User: I'd like to understand what improves an antibody Fv, a paired VH and VL, against a cupin 2 conserved barrel domain-containing protein from Rhodospirillales. Here are the target and the starting design.
Target: MQADLSAAETAYREKARQDGFSDPVEKMVEADRFNAVHTHEETLFLFIQAGQLTVDKADGQVVGTPGKTITVAAGLDHTERAGPEGAMILVSRR
Starting Fv: VH: EVKLEESGGGLVQAGGSMKLSCVASGFTLSKYWMNWVRQSPEKGLEWVAEILSEDVDGATHYAESVKGRFSISRDDSRSTVYLQMNNLRAEDTGIYYCTRRSLNPGSEMDYWGQGTSVTVSS VL: DIVLTQSPASLAVSPGQRATISCRPSESVKIGGIYFLNWFQQKPGQPPKLLIYAASKLASGVPARFTGSGSGTDFSLNIHPMEEDDIAMYFCQQLVSHPHTFGGGTKLEIK

Co-folded model of the target and the binder:
Amino acid sequence: MQADLSAAETAYREKARQDGFSDPVEKMVEADRFNAVHTHEETLFLFIQAGQLTVDKADGQVVGTPGKTITVAAGLDHTERAGPEGAMILVSRR
Amino acid sequence: EVKLEESGGGLVQAGGSMKLSCVASGFTLSKYWMNWVRQSPEKGLEWVAEILSEDVDGATHYAESVKGRFSISRDDSRSTVYLQMNNLRAEDTGIYYCTRRSLNPGSEMDYWGQGTSVTVSS
Amino acid sequence: DIVLTQSPASLAVSPGQRATISCRPSESVKIGGIYFLNWFQQKPGQPPKLLIYAASKLASGVPARFTGSGSGTDFSLNIHPMEEDDIAMYFCQQLVSHPHTFGGGTKLEIK
Repeated sequence: MQADLSAAETAYREKARQDGFSDPVEKMVEADRFNAVHTHEETLFLFIQAGQLTVDKADGQVVGTPGKTITVAAGLDHTERAGPEGAMILVSRR
Repeated sequence: EVKLEESGGGLVQAGGSMKLSCVASGFTLSKYWMNWVRQSPEKGLEWVAEILSEDVDGATHYAESVKGRFSISRDDSRSTVYLQMNNLRAEDTGIYYCTRRSLNPGSEMDYWGQGTSVTVSS
Repeated sequence: DIVLTQSPASLAVSPGQRATISCRPSESVKIGGIYFLNWFQQKPGQPPKLLIYAASKLASGVPARFTGSGSGTDFSLNIHPMEEDDIAMYFCQQLVSHPHTFGGGTKLEIK
């Protein structure tokens, strides 16, 4: 439901602000995009607006569907894969 | 057809600076993650720095031994990767290779340049 | 840092025989079903040349007598049959985490 997704996005933005993350930036990830293992110097706090983004780590997998958040800790080795329709996401950093 | 060509090495005094270049041909540099790896008899192969493609935030990463002294950068319009080396030390002596990470899921270092020699005298 | 322990440091093998080189990472090199472990060959005066990637996949243009295998923290490079052209240093490498690290190398010689 659009209303449920809108409420989830509002909660994400509030939590990002409360936890000291930057203002979220929209990012489009193309269909089936795969990023091999890498890290970020900042912690990423993601919100899935549309599509799917899957993050694999040494200790497991997180499948991000619309309305879900994903946190990738600074320095954490991971891979990313977008689903067959890509992903629209919000990215905030700390 | 894929070719990486390093240049800019030579003899430099400790405390000095040097900038290495790596010119890429036969592929579209902007799609690839790029690395510098050095080699010396004492330490063998040692990863130095990595720069990701811009569409994965262009992040840079450095070995602890060079952090704060070295800076990796890319100019995709010139198909060139750079390594700026400051405050050089004797232990930075070695052959510096530019290498490309493939687009395969394993992102392996599939092509290497011939290397450029850096000698840091005390 | 992930330390890659290679053994033996030096190995002499007769032509036609089998050479086996071991690489043991100090930590897992696997994420998302992919082993980020590679093998390189290096001859004097040349850059490293990729032989095997993702633990077991043969790089383009590399003869099938090179095979990679292993799982967990125990990997090997096998060369069979050994040829004189295979005299070189061999290195394993992990790309699963920063810093990316290499094994100490194995010198392969003709017996």
How does this design sit on the target?

Reply: In the model, VH covers a charged and aromatic patch. Numbering runs sequentially along each chain. In CDR-H1, VH Trp33 rests against target Asn35, Ala36 and His38. In CDR-H2, VH Leu52 and Val56 touch target His38, VH Asp55 pairs with target Arg33 and bonds through its backbone to target Lys27, and VH Asp57 engages target His40 and Arg93. VH Pro105 in CDR-H3 meets target Phe34. From CDR-L1, VL Ile31 covers target Asp56, Lys57, Ala58 and Asp77, while VL Ile34 and Phe36 reach target Phe34 and Val37. Everything here, structures and outcomes alike, is a model's prediction; no experiment has tested any of it.

User: Round one pairs VH S107F, in CDR-H3, with VL I31V, in CDR-L1. What happens?

Reply: The pair is predicted to be strongly deleterious, so the parent stays. VH Ser107 had only slight contact with target Ala36, whereas VL Ile31 covered target Asp56, Lys57, Ala58 and Asp77. The model places neither replacement reliably, so the contacts can't explain the loss or divide it between the two mutations.

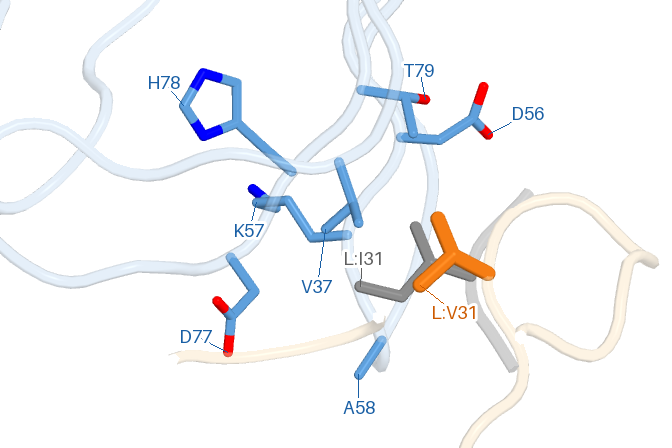
VL I31V laid onto the earlier design's pose, near target Val37, Asp56, Lys57, Ala58, Asp77, His78 and Thr79; old side chain gray, new one orange, target residues blue. Here and below, any dashes link polar atoms that lie close in one sampled model; the description keeps to bonds found in a majority of the models.

User: Next, VL I31H on its own, at that same CDR-L1 position?

Reply: Predicted affinity is higher, and I31H joins the parent. VL His31 still touches target Asp56, now also meets target Val37, His78 and Thr79, and hydrogen-bonds to the backbone of Asp56. Elsewhere, VH Lys31 and Ser53 gain hydrogen bonds to target Arg33. A likely reason is that a polar aromatic ring can both stack against neighbors and hydrogen-bond, which isoleucine's side chain cannot.

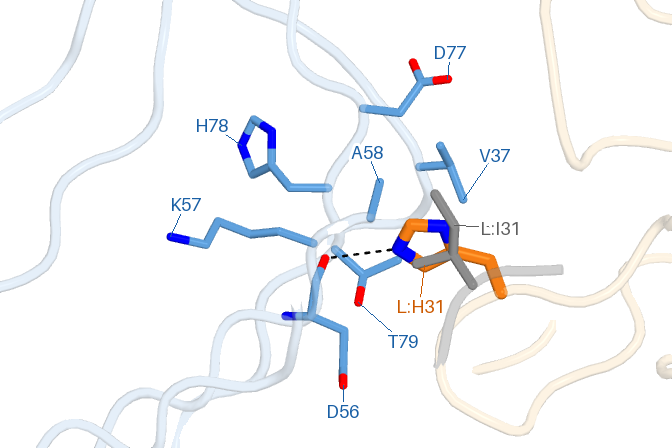
VL I31H near target Val37, Asp56, Lys57, Ala58, Asp77, His78 and Thr79.

User: Round three changes two CDR-H2 residues together, VH S53G and D55N. How do they fare?

Reply: Together they are predicted to destabilize the complex badly, and neither is kept. In the parent, VH Ser53 hydrogen-bonds to target Arg33, and VH Asp55 pairs with Arg33 while bonding to Lys27 and Asn35. Gly53 has no lasting contact, and Asn55 keeps only the bond to Asn35. Losing a negative charge beside Arg33 probably hurts, though the shares can't be separated.

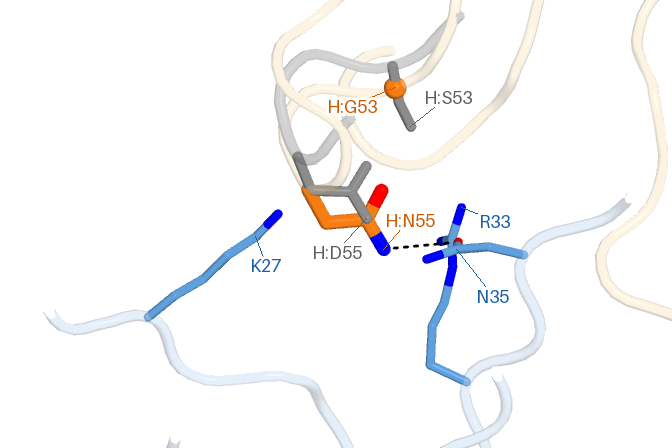
VH S53G and D55N near target Lys27, Arg33 and Asn35.

User: What about VH K31D alone, in CDR-H1?

Reply: It scores far below the parent in the predictions and is dropped. VH Lys31 forms a salt bridge with target Glu30, and its backbone bonds to target Arg33. Asp31 keeps the backbone bond but puts a second negative charge near Glu30. Repulsion replacing attraction is the likely cause.

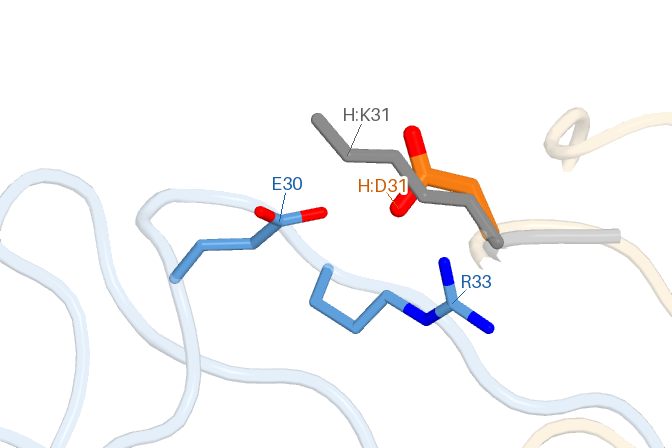
VH K31D near target Glu30 and Arg33.

User: Round five combines VH D55F in CDR-H2 with VH P105L in CDR-H3. Better or worse?

Reply: Worse: the pair is predicted to be deleterious, and the parent is unchanged. VH Phe55 keeps the backbone bond to target Lys27 and leans on Lys27 and Val29, but the links to Arg33 and Asn35 disappear. VH Leu105 still touches target Phe34 and adds Arg81. The lost charge pairing with Arg33 may outweigh the added greasy contact, but the two mutations were tried only as a pair.

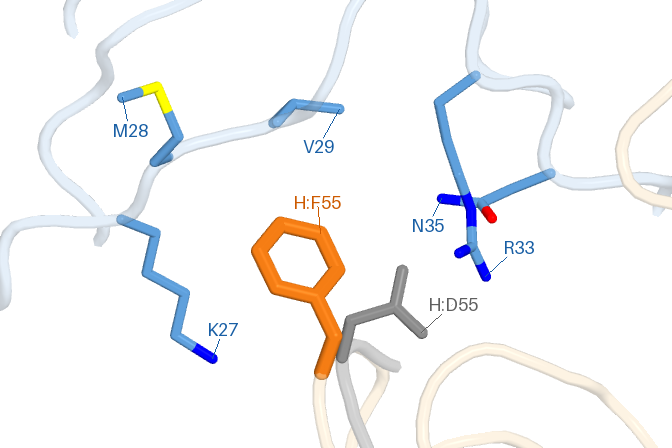
VH D55F near target Lys27, Met28, Val29, Arg33 and Asn35.

User: Now VH S107N in CDR-H3 with VL G32S in CDR-L1?

Reply: Predicted affinity is lower, so both are set aside. VH Asn107 sits more fully against target Ala36, and VL Ser32 hydrogen-bonds to target Asp56 and Thr79, where Gly32 hardly met Asp56. VH His61 also gains bonds to target Thr39. Against that, VH Lys31 loses its backbone bond to Arg33, and VL His31 loses Val37 and its bond to the Asp56 backbone. The new contacts may come at the expense of those older ones.

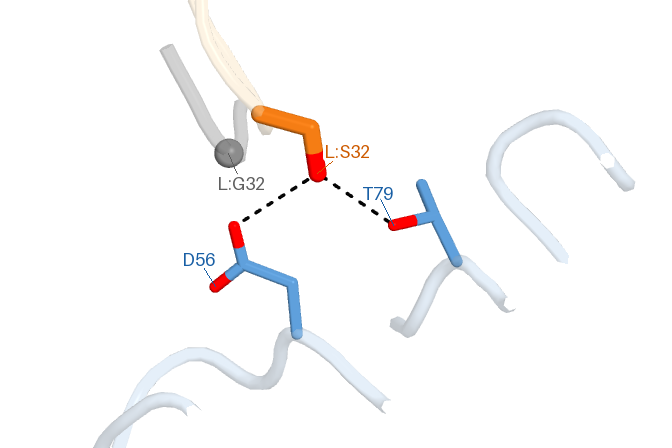
VL G32S near target Asp56 and Thr79.

User: Round seven takes VH W33L in CDR-H1 and L103Q in CDR-H3. What is the outcome?

Reply: This pair is predicted to be severely deleterious, and the parent stands. VH Trp33 lies against target Asn35, Ala36 and His38, while VH Leu103 only grazes Arg33 and Phe34. Neither new side chain gets a dependable placement. Losing tryptophan's broad aromatic surface is a plausible cause, but L103Q could contribute too.

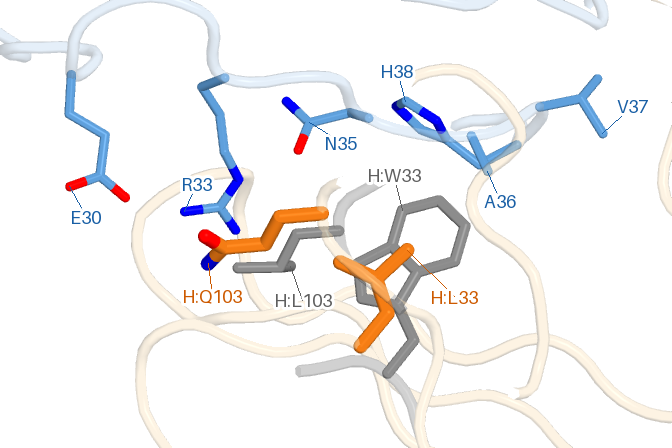
VH W33L and L103Q near target Glu30, Arg33, Asn35, Ala36, Val37 and His38.

User: And VH N104S in CDR-H3 together with VL F36P in CDR-L1?

Reply: The double mutant scores below the parent in the predictions and goes no further. VH residue 104 makes the same faint contact with target Phe34 either way. VL Phe36 touches target Phe34 and Val37, but Pro36 holds onto neither. VH Val56 also loses target His38, while VH His61 gains a bond to Thr39. The missing aromatic contact probably matters most, though N104S isn't tested separately.

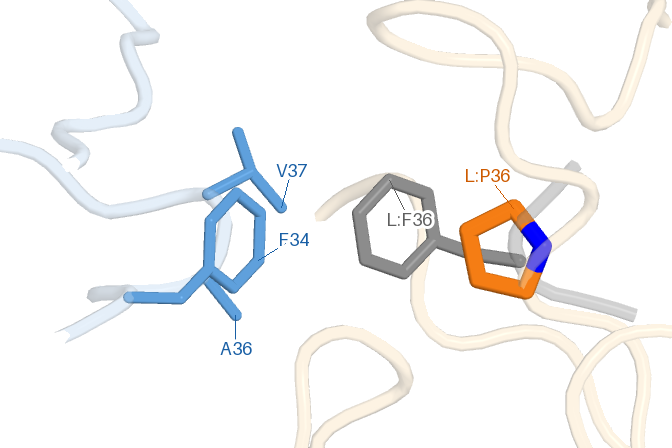
VL F36P near target Phe34, Ala36 and Val37.

User: Round nine joins VH D55T in CDR-H2 and VL H31K in CDR-L1. Where does that land?

Reply: Far below the parent in predicted affinity, so neither is carried forward. The parent's VH Asp55 engages target Lys27, Arg33 and Asn35, and VL His31 engages Val37, Asp56, His78 and Thr79. Neither Thr55 nor Lys31 is placed with confidence. Thr55 does remove the negative charge facing Arg33, which may be part of the loss.

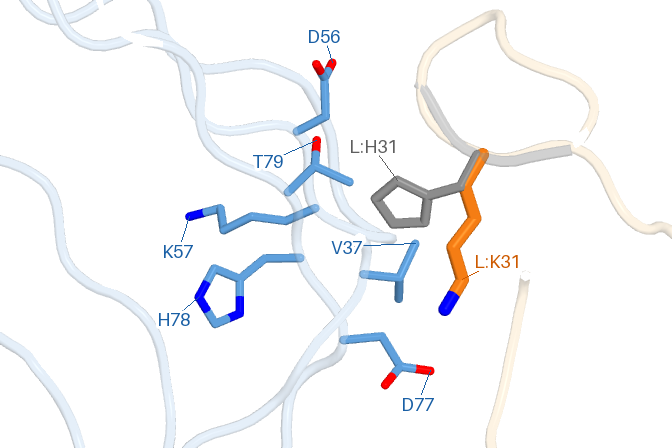
VL H31K laid onto the earlier design's pose, near target Val37, Asp56, Lys57, Asp77, His78 and Thr79.

User: Next come VH K31R in CDR-H1 and P105E in CDR-H3, as a pair?

Reply: The pair is predicted to be beneficial, and both mutations enter the parent. VH Arg31 keeps the salt bridge to target Glu30 and the backbone bond to Arg33, despite bringing its positive charge near Arg33. VH Glu105 gives up Pro105's contact with target Phe34 for a salt bridge with Arg81. That new opposite-charge pair is a reasonable explanation, but the gain belongs to the two together.

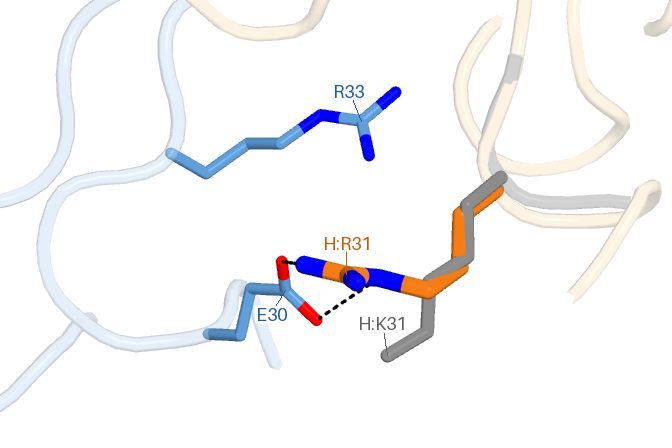
VH K31R near target Glu30 and Arg33.

User: Against this updated parent, what do VH D57T in CDR-H2 and VL F36L in CDR-L1 do?

Reply: They are predicted to destabilize the complex strongly, and the parent remains. VH Asp57 bonds to target His40 and pairs with Arg93; Thr57 only rests against His40. VL Phe36 spans target Phe34, Ala36 and Val37, while Leu36 scarcely meets Val37. VL His31 also loses Asp77, and VL Ile34 loses Phe34. Reduced aromatic surface at VL 36 may contribute, but this round can't apportion the damage.

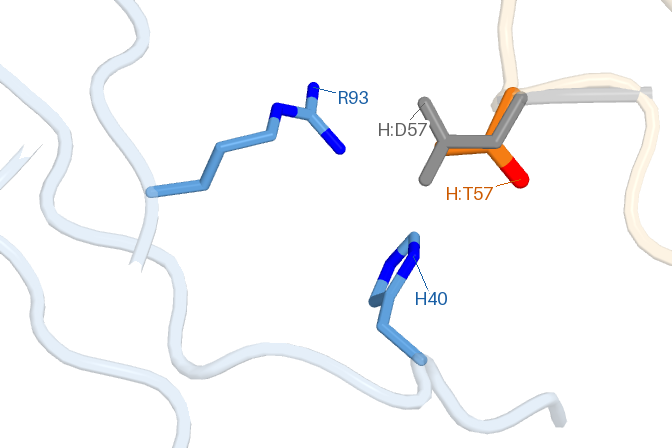
VH D57T near target His40 and Arg93.

User: Round twelve puts VL G32K beside VL F36W, both in CDR-L1. Result?

Reply: Predicted affinity is lower, and neither is kept. VL Lys32 forms a salt bridge with target Asp56, and Trp36 still covers Phe34, Ala36 and Val37. VH His61 gains a bond to the Thr39 backbone. But VH Asp55 loses its backbone bond to Lys27, VH Val56 loses His38, and VH Asp57 loses its bond to His40. Those losses on the heavy chain may cancel the local gain.

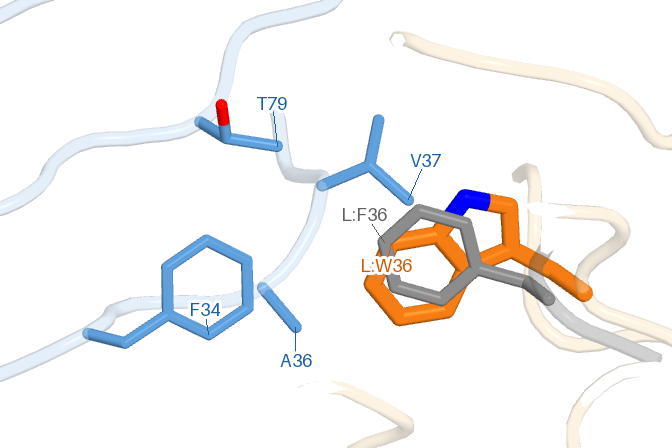
VL F36W near target Phe34, Ala36, Val37 and Thr79.

User: VH R31D alone, back in CDR-H1?

Reply: It is predicted to be deleterious, so Arg31 stays. VH Asp31 swaps the salt bridge with target Glu30 for a like charge beside it, though the backbone bond to Arg33 survives. VH Asp57 loses its bond to His40, and VL Phe36 loses Phe34. Repulsion near Glu30 is again the likeliest reason.

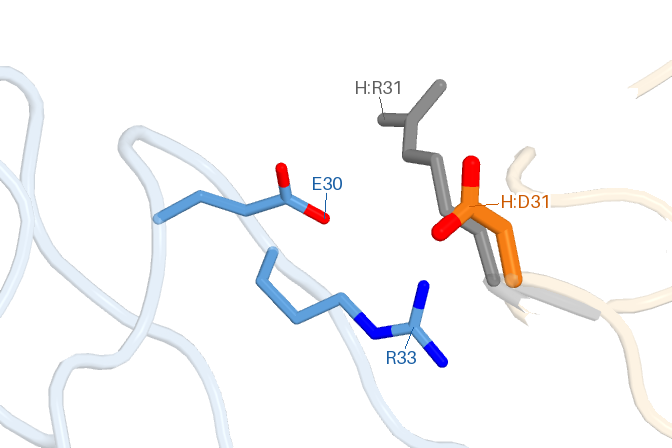
VH R31D near target Glu30 and Arg33.

User: What follows from VH L103I in CDR-H3 plus VL F36G in CDR-L1?

Reply: A large predicted drop in affinity, leaving the parent in place. VH Ile103 grazes only target Arg33, where Leu103 also reached Phe34. VL Gly36 has none of Phe36's contacts with Phe34, Ala36 and Val37. VH Arg31 loses its backbone bond to Arg33, VH Val56 loses His38, and VL His31 loses Val37, while VH His61 gains contacts with His38 and Thr39. Glycine has no side chain to fill the aromatic ring's place, a probable part of the cost.

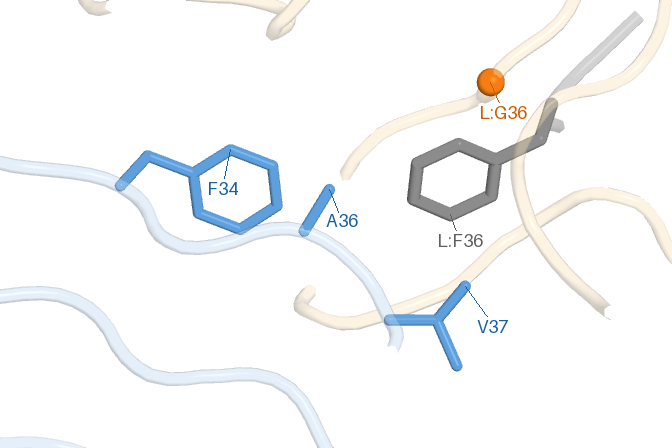
VL F36G near target Phe34, Ala36 and Val37.

User: Round fifteen is VH L52P alone, in CDR-H2. How does it compare?

Reply: It scores far below the parent in the predictions and is rejected. VH Leu52 rests on target His38; Pro52 hardly reaches it. VL His31 also loses Val37 and Asp77. VH Ala59 and Ser107 gain contacts with Thr39 and Phe34, and VH Asp57 meets His40 through its backbone instead of its side chain. Proline's rigidity may disturb the loop, but the contacts alone don't account for so large a drop.

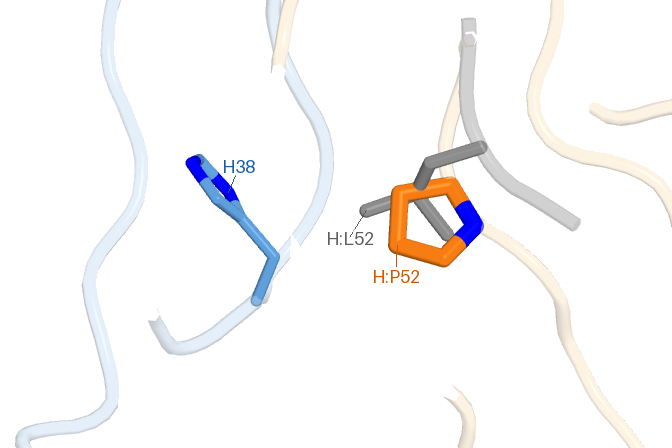
VH L52P near target His38.

User: Then VH L103T in CDR-H3 with VL H31F in CDR-L1?

Reply: The pair is predicted to stabilize the complex, and both mutations join the parent. VH Thr103 settles against target Arg33 and forms a backbone-to-backbone hydrogen bond with Phe34. VL Phe31 gives up His31's bond to the Asp56 backbone but covers Val37, Asp56, Lys57, Ala58, Asp77, His78 and Thr79. VH Ser107 now touches Phe34 as well. A larger nonpolar ring plausibly suits this broad contact area, though credit is shared with L103T.

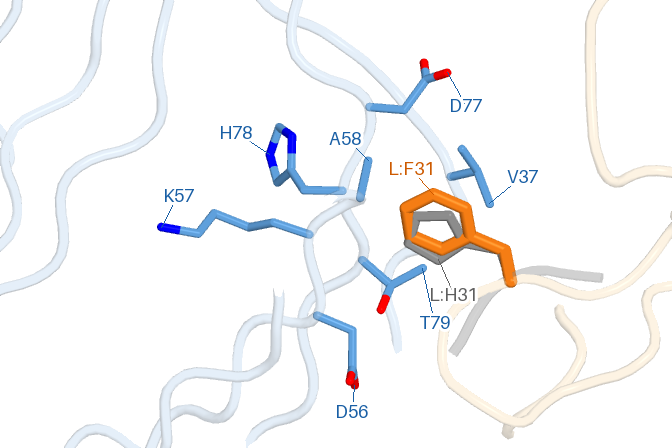
VL H31F near target Val37, Asp56, Lys57, Ala58, Asp77, His78 and Thr79.

User: With that new parent, what about VH R31D in CDR-H1 and D57G in CDR-H2 together?

Reply: Together they are predicted to be neutral, so the parent is retained. VH Asp31 again replaces the salt bridge to target Glu30 with a like charge, and Gly57 gives up His40 and Arg93. The only listed gain is VH Val56 touching Asn35. These contacts would suggest a loss, and they don't explain why none is predicted.

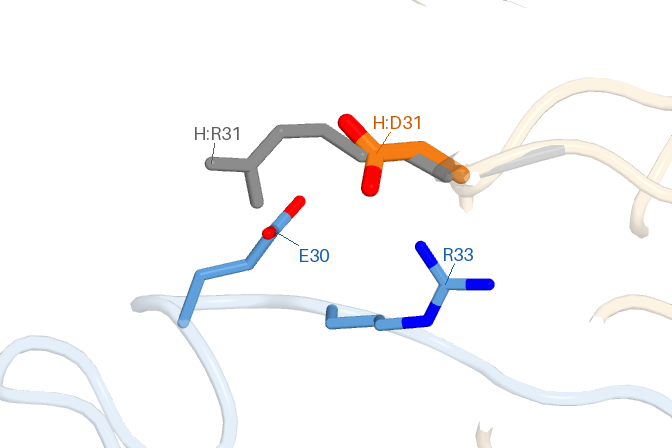
VH R31D near target Glu30 and Arg33.

User: Last, VH D57K alone, in CDR-H2?

Reply: Predicted affinity is about the same, so Asp57 remains. VH Lys57 loses the bond to target His40 and the salt bridge with Arg93, and places a positive charge near Lys27 and Arg93. VH Asp55 also comes near Glu80, another like-charge approach. The contacts again look unfavorable, and the neutral result is unexplained.

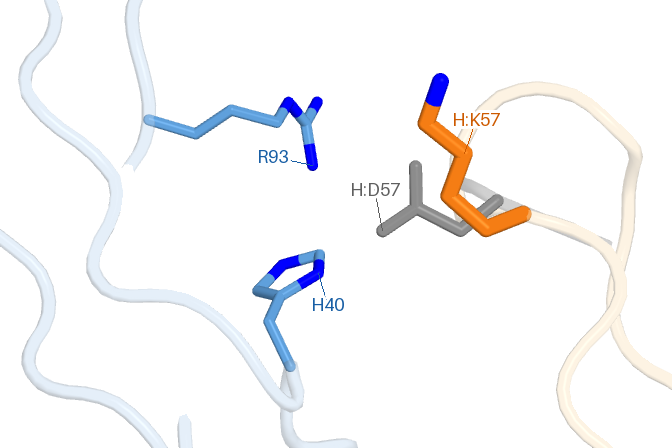
VH D57K near target His40 and Arg93.

User: So which design finishes as the best?

Reply: The parent from round sixteen, which carries VH K31R, L103T and P105E and VL I31F. Its affinity is predicted to be far higher than the starting design's, with a confidently modelled interface.
Best Fv: VH: EVKLEESGGGLVQAGGSMKLSCVASGFTLSRYWMNWVRQSPEKGLEWVAEILSEDVDGATHYAESVKGRFSISRDDSRSTVYLQMNNLRAEDTGIYYCTRRSTNEGSEMDYWGQGTSVTVSS VL: DIVLTQSPASLAVSPGQRATISCRPSESVKFGGIYFLNWFQQKPGQPPKLLIYAASKLASGVPARFTGSGSGTDFSLNIHPMEEDDIAMYFCQQLVSHPHTFGGGTKLEIK

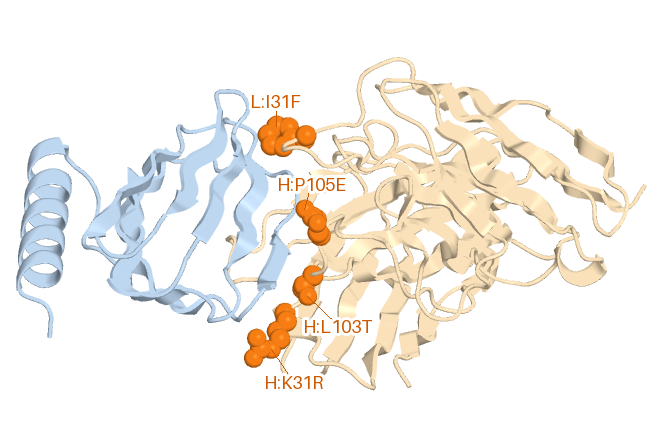
The whole final complex, with the target pale blue, the binder pale orange and the side chains that differ from the start as orange spheres.

User: What does this target want from a binder, then?

Reply: The predictions favor an aromatic residue at VL 31, against target Val37, Asp56, His78 and Thr79: histidine helps alone, and phenylalanine helps alongside L103T. They also favor keeping VL Phe36 on target Phe34 and Val37. Proline, leucine, tryptophan and glycine there all came with losses, but always beside another mutation.

On the heavy chain, a positive residue at VH 31 suits target Glu30. Aspartate is predicted to hurt there alone, although the final parent tolerates it together with D57G. Asp55 is best kept near Lys27 and Arg33, since every replacement sat in a losing pair. Trp33 also looks worth keeping, on the evidence of one paired test, and Leu52 should not become proline. Glu105 facing Arg81 and Thr103 by Arg33 and Phe34 each arrived in a winning pair, so their own shares are unknown; the Arg81 contact is not among those listed for the final design.

VH 57 is less demanding: glycine, paired with R31D, and lysine alone are both predicted neutral in the final parent, despite the lost contacts. The main things to avoid are a negative charge beside Glu30, loss of the negative charge at VH 55, and new contacts at VL 32 that may cost established ones elsewhere.